# Editing an antibody Fv against a plasmid stabilization system protein

The target is a plasmid stabilization system protein from Alphaproteobacteria.

Target sequence: MTRPWRLTRQAEESLTEIALWTYETFGPAQAEAYEAELLDCCERIAAGEAVTQGCDVLVPGAEGLRFARAGGHHVVFVEREGAVVVVDVVHQRMDLARRVRELGH

Starting antibody Fv: VH: QVQLVQSGAEVKKPGASVKVSCKASGYTFTKYTMHWVRQAPGQGLEWMGTILSKDGEIKYNEKFKGKATMTSDTSASTAYMELSSLRSDDTAVYYCARSVYPATLVFPYWGQGTTVTVSS VL: DIVMTQSPSTLSASVGDRVTITCKASQSIDKELAWYQQKPGKAPKLLISDASKLVSGVPSRFSGSGSGTEFTLTISSLQPDDFATYFCQQYYSDTATFGQGTKLEIK

Here is the predicted structure of the unmutated complex.
Amino acid sequence: MTRPWRLTRQAEESLTEIALWTYETFGPAQAEAYEAELLDCCERIAAGEAVTQGCDVLVPGAEGLRFARAGGHHVVFVEREGAVVVVDVVHQRMDLARRVRELGH
Amino acid sequence: QVQLVQSGAEVKKPGASVKVSCKASGYTFTKYTMHWVRQAPGQGLEWMGTILSKDGEIKYNEKFKGKATMTSDTSASTAYMELSSLRSDDTAVYYCARSVYPATLVFPYWGQGTTVTVSS
Amino acid sequence: DIVMTQSPSTLSASVGDRVTITCKASQSIDKELAWYQQKPGKAPKLLISDASKLVSGVPSRFSGSGSGTEFTLTISSLQPDDFATYFCQQYYSDTATFGQGTKLEIK
């Protein structure tokens, strides 16, 4: 059973920028395909079918924040009242701890 | 169209320093990260480091900490890399490169390269 | 460090041949692998990322496959413009490492 899920404004903005960057290098077909891949990851998270980790392994005190890997990006989310809230989509691990710190204080 | 234009070739003596520039055009400079890669003669490629943000955050390859200093001038859309205390094994072509996504180590755009030759 | 090992180091082939270059990672890198082409005196050119995602404008005769620790670059019908050195590169960790290169020479 798939839980409801949604994107925050930050997550929507990140997806838009990723689509623009992908379009610039790989063209429109691959930008659409990659965006679909990232959104499919959100669906798999909500269905309990994604491999996920707690962000607290990267940033102490980031309880409640989790991430799943999708392509070259990480989908950062929280679980609230039976729903999944995607709070950001961040590239490659070298920036992940910093971005999580910014989200979780 | 994205362009990365690097400063010209340099010939230096051991112990000197050199500063290579990389002027970017065709995109919003502050929205992307800039990377430096070197290639010694007849050798493969080595990533040296990344300028992560305009606030001066730099991720260095540990091998090049203390050798390389990376900076940028956002008003000039220009990245810099300074090499200090040059030795003969610093002889290489040095490339700047722009990533696909910010802070990502995948490089679709490269400068033409700057040859630095260190000889006595 | 994640060590990237290419084979063969040099490959001789003729126009029209199907060629395959292998890249092995010292640990799993999932699909976070890129392929570059480099001609003498030129900067590297990105061909493929994410093991198999072709860059816009790269000919469809180029393809990539693999995941985990073993990856291949395949050129299905070699053309004169394809004689170059090829590098794989992992970006799974927060550092990039390149394979030592495979020089593809005309037979």
């Amino acid at each position: 059973m798939t839980r409801p899920w949604r994107l925050t404004r930050q997550a929507e903005e990140s997806l838009t920028e990723i689509a623009l960057w992908t379009y610039e290098t790989f063209g429109p077909a691959q930008a659409e395909a990659y965006e679909a891949e990232l959104l499919d990851c959100c669906e798999r998270i909500a269905a309990g079918e994604a491999v996920t980790q707690g962000c607290d392994v990267l940033v102490p005190g980031a309880e409640g924040l989790r991430f799943a890997r999708a392509g070259g990006h990480h989908v950062v989310f929280v679980e609230r009242e039976g729903a999944v809230v995607v709070v950001d989509v961040v590239h490659q691990r070298m920036d992940l701890a910093r971005r999580v710190r910014e989200l979780g204080h | 169209q994205v362009q990365l234009v690097q400063s010209g070739a340099e010939v230096k003596k051991p112990g000197a320093s050199v500063k290579v520039s990389c002027k970017a055009s065709g995109y919003t400079f502050t929205k992307y990260t800039m990377h430096w890669v070197r290639q010694a003669p007849g050798q493969g490629l080595e990533w040296m480091g990344t300028i992560l943000s305009k606030d001066g955050e730099i991720k260095y390859n540990e091998k090049f900490k203390g050798k390389a200093t990376m900076t940028s001038d956002t008003s000039a859309s220009t990245a810099y890399m300074e090499l200090s205390s040059l030795r003969s094994d610093d002889t290489a072509v040095y490339y700047c490169a722009r990533s696909v996504y910010p802070a990502t180590l995948v490089f679709p755009y490269w400068g033409q390269g700057t040859t630095v030759t260190v000889s006595s | 460090d994640i060590v990237m090992t290419q084979s063969p180091s040099t490959l001789s082939a003729s126009v029209g041949d199907r060629v395959t270059i292998t890249c092995k990672a010292s640990q799993s890198i999932d699909k976070e692998l890129a392929w570059y082409q480099q001609k003498p005196g030129k900067a590297p050119k990105l061909l493929i990322s994410d093991a198999s995602k072709l860059v816009s404008g790269v000919p469809s005769r180029f393809s990539g496959s693999g995941s985990g620790t073993e990856f291949t670059l395949t050129i299905s019908s070699l053309q004169p413009d394809d004689f170059a050195t090829y590098f794989c590169q992992q970006y799974y960790s927060d550092t990039a490492t390149f394979g030592q290169g495979t020089k593809l020479e005309i037979k």

Residues are numbered sequentially along each chain, without a standard antibody scheme. The site on the target includes a helical stretch carrying Trp21, Thr22, Glu24, Thr25 and Phe26, the strand residues Arg69, His73 and His91, and a loop from Gln92 to Asp95 that leads to a helix bearing Arg98.

All structures and binding outcomes here come from computation, not from experiment. Each step edits the reference, meaning the best design so far, and is compared with it.

Step 1. Heavy-chain L52Y, in CDR-H2, is predicted to boost binding. The leucine rests against target Met94, whereas the tyrosine lies against target Arg98, which also gains a salt bridge to heavy-chain Asp55. An aromatic ring offers a broad surface for an arginine side chain and may help hold it beside the aspartate. The edit is carried forward.

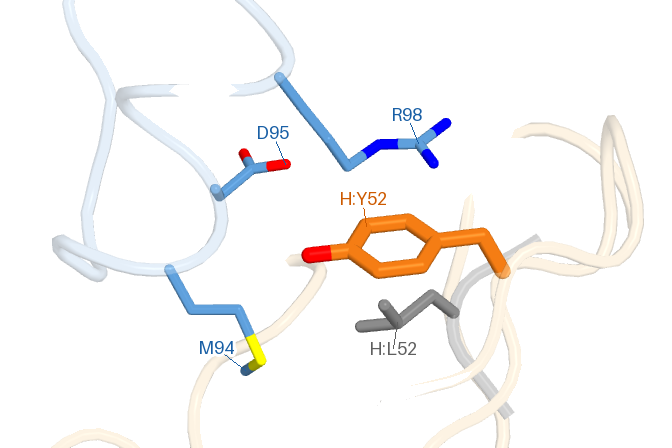
Heavy-chain L52Y is shown with target Met94, Asp95 and Arg98, with the old side chain in gray, the new one in orange and target residues in blue. The close-ups each come from a single predicted structure, whose polar contacts are dashed; the description keeps to bonds found in a majority of the models.

Step 2. Heavy-chain Y52H comes out far behind in the prediction. The tyrosine has a defined place against target Arg98, but the histidine variant cannot be reliably positioned on the target, so its contacts are unknown. The smaller, more polar ring may be a poor substitute beside arginine. Tyr52 stays.

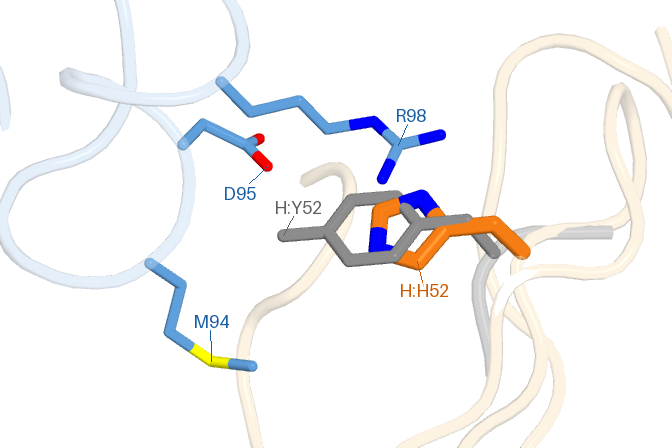
Heavy-chain Y52H is shown with target Met94, Asp95 and Arg98.

Step 3. Light-chain S56I, in CDR-L2, leaves predicted binding about the same. Both residues touch target Phe26 and form a backbone-to-backbone hydrogen bond with target Thr25. Isoleucine adds packing against Thr25 to no evident benefit, which suggests that the backbone matters more here than the side chain. The reference keeps serine.

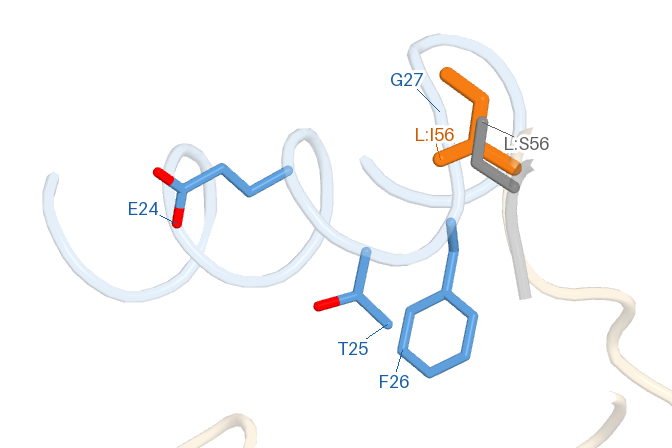
Light-chain S56I is shown with target Glu24, Thr25, Phe26 and Gly27.

Step 4. Light-chain K53I, also in CDR-L2, is expected to enhance affinity. The position contacts target Phe26 and Gln30 both before and after, so the gain probably lies in the character of the contact. A branched hydrocarbon suits the phenylalanine ring and avoids the cost of partly shielding a charge from water. Ile53 joins the reference.

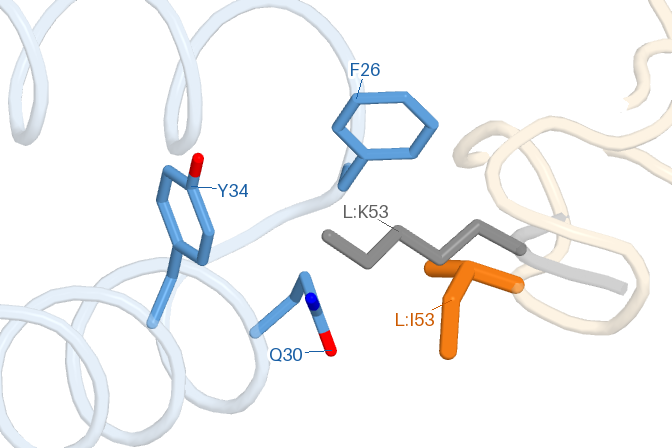
Light-chain K53I is shown with target Phe26, Gln30 and Tyr34.

Step 5. Heavy-chain Y101G, in CDR-H3, is predicted to diminish binding. The tyrosine nestles among target Ile18, Trp21, Thr22, His73 and His91 and hydrogen-bonds to Thr22, bridging helix and strands. Glycine only grazes Trp21, and neighboring heavy-chain Val100 loses contact with target Thr25. Removing the ring likely leaves a gap and loosens the loop. The edit is dropped.

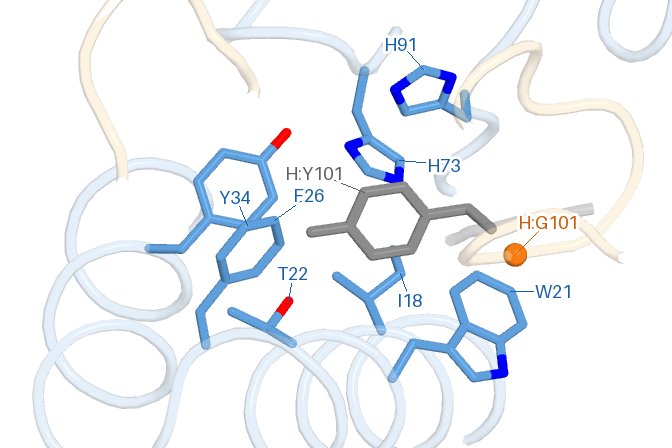
Heavy-chain Y101G is shown with target Ile18, Trp21, Thr22, His73 and His91.

Step 6. With heavy-chain P102S + light-chain E32D, the design comes out behind in the prediction. Serine keeps the proline's contact with target Trp21, and the shorter aspartate in CDR-L1 keeps the salt bridge to target Arg69. Elsewhere, heavy-chain Glu57 meets target Arg98, while heavy-chain Arg98 loses its salt bridge to target Glu24. A more flexible CDR-H3 or a shorter acidic reach could be responsible, but the pair does not separate them. Neither edit is kept.

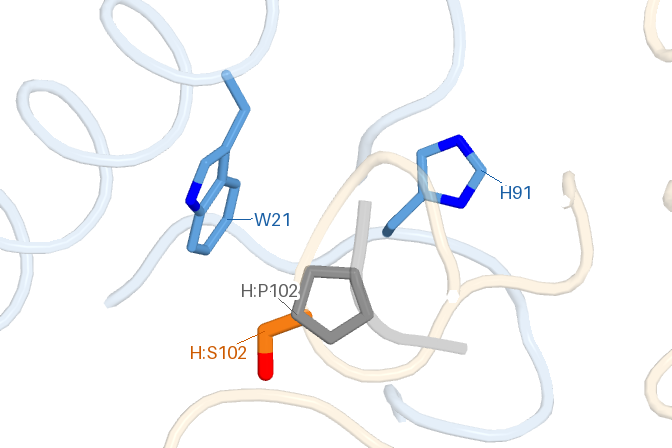
Heavy-chain P102S is shown with target Trp21 and His91.

Step 7. Heavy-chain K59R, in CDR-H2, comes out about level in the prediction. Either side chain leans on target Met94, and heavy-chain Glu57 again picks up contact with target Arg98. One long, positively charged residue seems to serve as well as the other, and Lys59 remains.

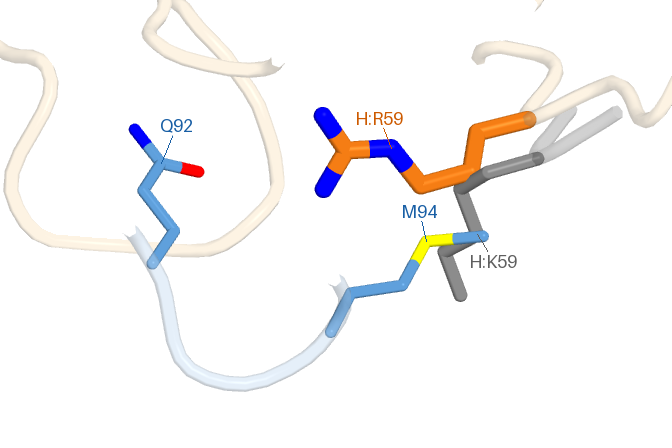
Heavy-chain K59R is shown with target Gln92 and Met94.

Step 8. Heavy-chain T50V + A103L is expected to reduce affinity. Position 50, in CDR-H2, only brushes target Met94 with either residue. In CDR-H3, leucine retains the alanine's contact with target Asp95 and also reaches Met94. Extra hydrocarbon beside an aspartate may be unfavorable, or the threonine hydroxyl may matter within the antibody, but the contacts do not settle the question. Both edits are set aside.

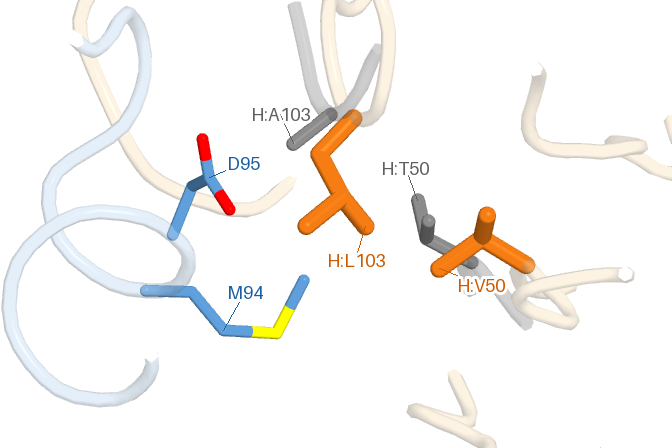
Heavy-chain T50V + A103L is shown with target Met94 and Asp95.

Step 9. Heavy-chain Y101N falls behind the reference in the prediction. Of the tyrosine's partners, asparagine keeps only target Trp21. Heavy-chain Ala103 now meets target His91 and Met94, and light-chain Glu32 hydrogen-bonds to target Gln92. However, heavy-chain Tyr52 and Asp55 let go of target Arg98, and heavy-chain Lys59 leaves Met94. Together with the glycine result, this suggests that the position needs a large ring that a small polar group cannot replace. Tyr101 stays.

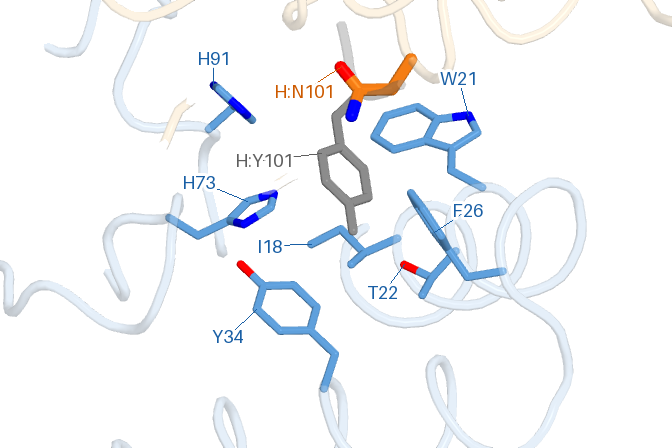
Heavy-chain Y101N is shown with target Ile18, Trp21, Thr22, His73 and His91.

Step 10. Heavy-chain T104V, in CDR-H3, diminishes predicted binding. Threonine lightly touches target His91 and Gln92. Valine does likewise and skims target Gly72, while heavy-chain Ala103 loses contact with target Asp95. Because valine is nearly the same shape as threonine, exchanging a hydroxyl for a methyl in polar surroundings is a plausible cause. The reference is unchanged.

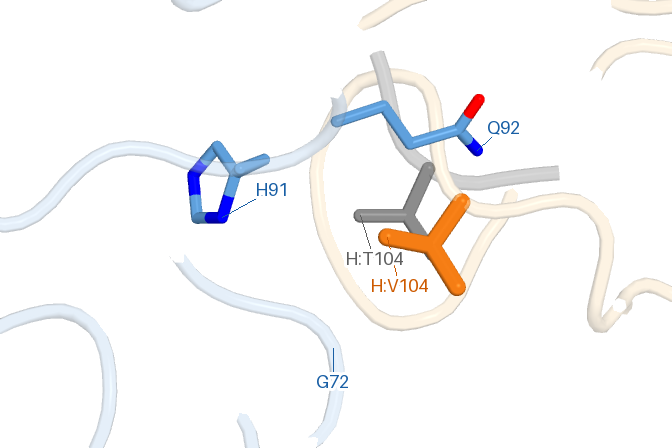
Heavy-chain T104V is shown with target Gly72, His91 and Gln92.

Step 11. Heavy-chain T104S + light-chain Y91F comes out ahead in the prediction. Serine settles against target His91, which threonine only brushes. In CDR-L3, the tyrosine's backbone hydrogen bond to target Gln92 gives way to a glancing contact between phenylalanine and target Arg93. Shedding a methyl while keeping the hydroxyl may let heavy-chain position 104 sit closer, which would fit the valine result, but neither edit can be credited alone. Both are carried forward.

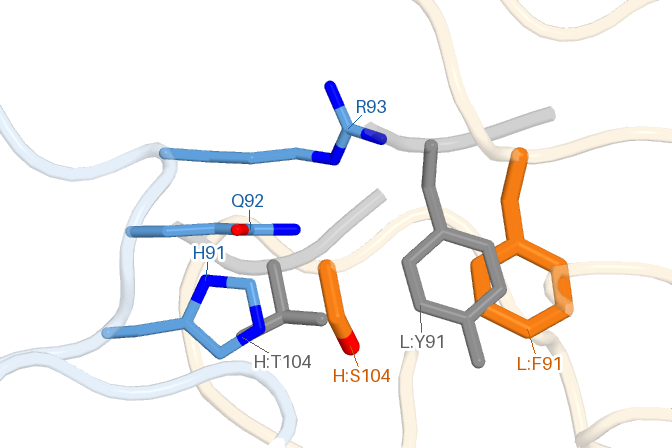
Heavy-chain T104S + light-chain Y91F is shown with target His91, Gln92 and Arg93.

Step 12. Heavy-chain Y32F, in CDR-H1, is expected to enhance affinity. Tyrosine both lies against target Trp21 and hydrogen-bonds to it, while phenylalanine keeps the packing alone. The ring appears to be the useful part, and the hydrogen bond may not repay the cost of taking the hydroxyl out of water. Phe32 enters the reference.

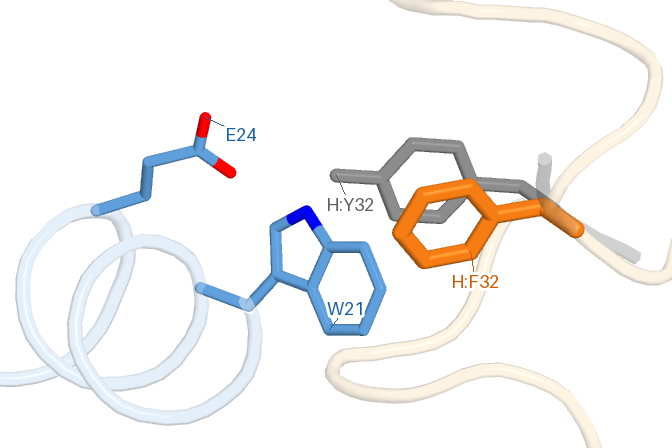
Heavy-chain Y32F is shown with target Trp21 and Glu24.

Step 13. Heavy-chain E57Y + light-chain S49Y is predicted to diminish binding sharply. The CDR-H2 glutamate, though near the like charge of target Asp95, lies against target Arg98 and forms a salt bridge with it. Its replacement finds no stable partner. At light-chain framework position 49, tyrosine contacts target Phe26 as serine does. Also lost are the links from heavy-chain Arg98 to target Glu24, heavy-chain Tyr101 to target Ile18, and light-chain Glu32 to target Gln92. The missing charge pair, crowding near Phe26, or both may be at fault. The pair is discarded.

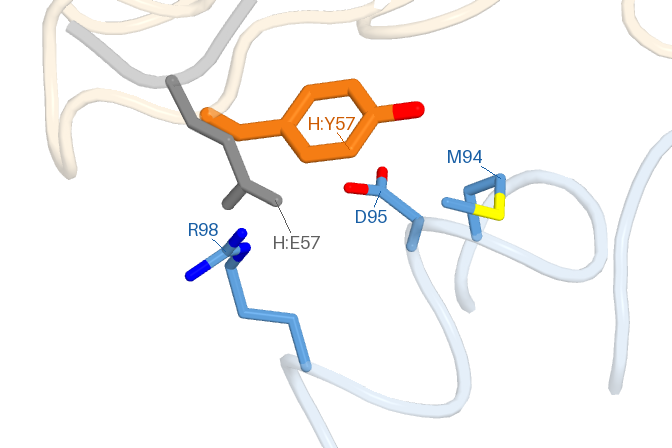
Heavy-chain E57Y is shown with target Met94, Asp95 and Arg98.

Step 14. For heavy-chain Y109P, at the end of CDR-H3, reduced affinity is expected. Tyrosine only skirts target Glu24 and Thr25, and proline makes no lasting contact. Heavy-chain Arg98 loses its salt bridge to Glu24 and heavy-chain Pro108 leaves Thr25, although heavy-chain Lys54 gains a salt bridge to target Glu102. Proline restricts the backbone and may distort the base of the loop. Tyr109 is retained.

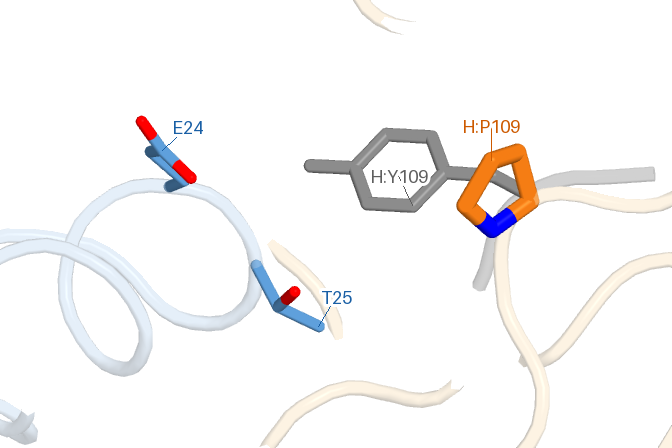
Heavy-chain Y109P is shown with target Glu24 and Thr25.

Step 15. Light-chain S93E, in CDR-L3, makes little difference to predicted binding. A faint contact with target Arg93 becomes a faint one with target Gln92. Heavy-chain Glu57 moves away from target Asp95 and pairs with target Arg101, heavy-chain Lys59 meets target Met94, and heavy-chain Ala103 shifts from Arg93 to Asp95. The salt bridge between heavy-chain Arg98 and target Glu24 disappears. These changes may cancel out, and the reference keeps serine.

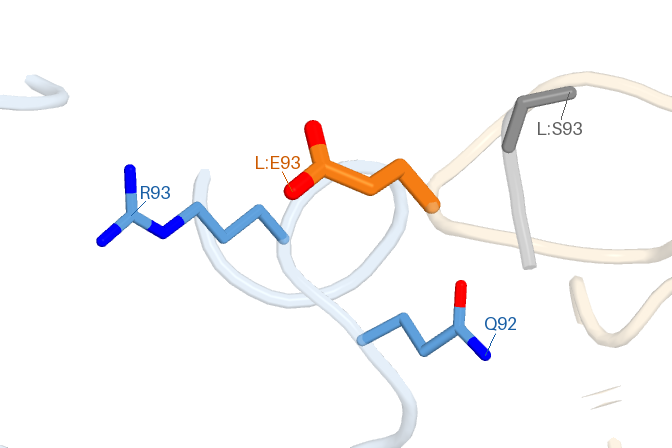
Light-chain S93E is shown with target Gln92 and Arg93.

The best design overall is the reference from step 12, carrying heavy-chain Y32F + L52Y + T104S and light-chain K53I + Y91F. It comes out far ahead of the start in the prediction, with a confidently modelled interface.

Final sequence: VH: QVQLVQSGAEVKKPGASVKVSCKASGYTFTKFTMHWVRQAPGQGLEWMGTIYSKDGEIKYNEKFKGKATMTSDTSASTAYMELSSLRSDDTAVYYCARSVYPASLVFPYWGQGTTVTVSS VL: DIVMTQSPSTLSASVGDRVTITCKASQSIDKELAWYQQKPGKAPKLLISDASILVSGVPSRFSGSGSGTEFTLTISSLQPDDFATYFCQQFYSDTATFGQGTKLEIK

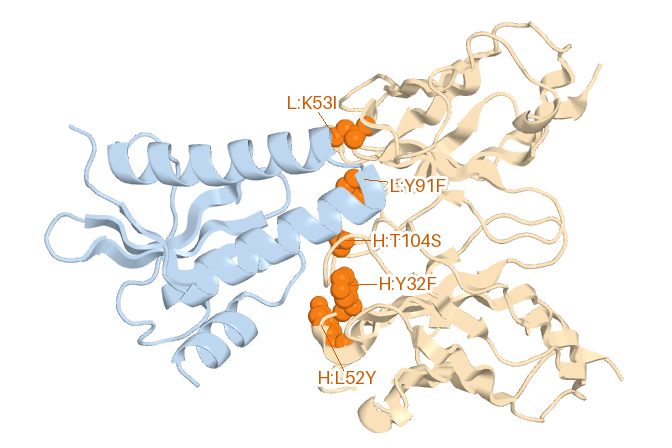
The whole final complex is shown with the target in pale blue, the binder in pale orange and side chains that differ from the start as orange spheres.

Against this target, the predictions favor ring-bearing and nonpolar side chains along the helical face. Heavy-chain Tyr101 spans from target Trp21 and Thr22 to His73 and His91, with heavy-chain Phe32 and Pro102 also against Trp21. Beside target Phe26, isoleucine is preferred to lysine at light-chain position 53, while light-chain position 56 supplies a backbone hydrogen bond with either serine or isoleucine.

On the more polar part of the site, the favored design surrounds target Arg98 with an aromatic ring and acidic groups, from heavy-chain Tyr52, Asp55 and Glu57. Light-chain Glu32 pairs with target Arg69 and Arg93, and the small, polar heavy-chain Ser104 fits against target His91.

In the heavy chain, the predictions argue against histidine at 52, small residues at 101, valine at 104 and proline at 109. Less certainly, because these edits come only in pairs, they discourage adding bulk at heavy-chain 103 or light-chain 49, replacing heavy-chain Thr50, Glu57 or Pro102, and shortening light-chain Glu32.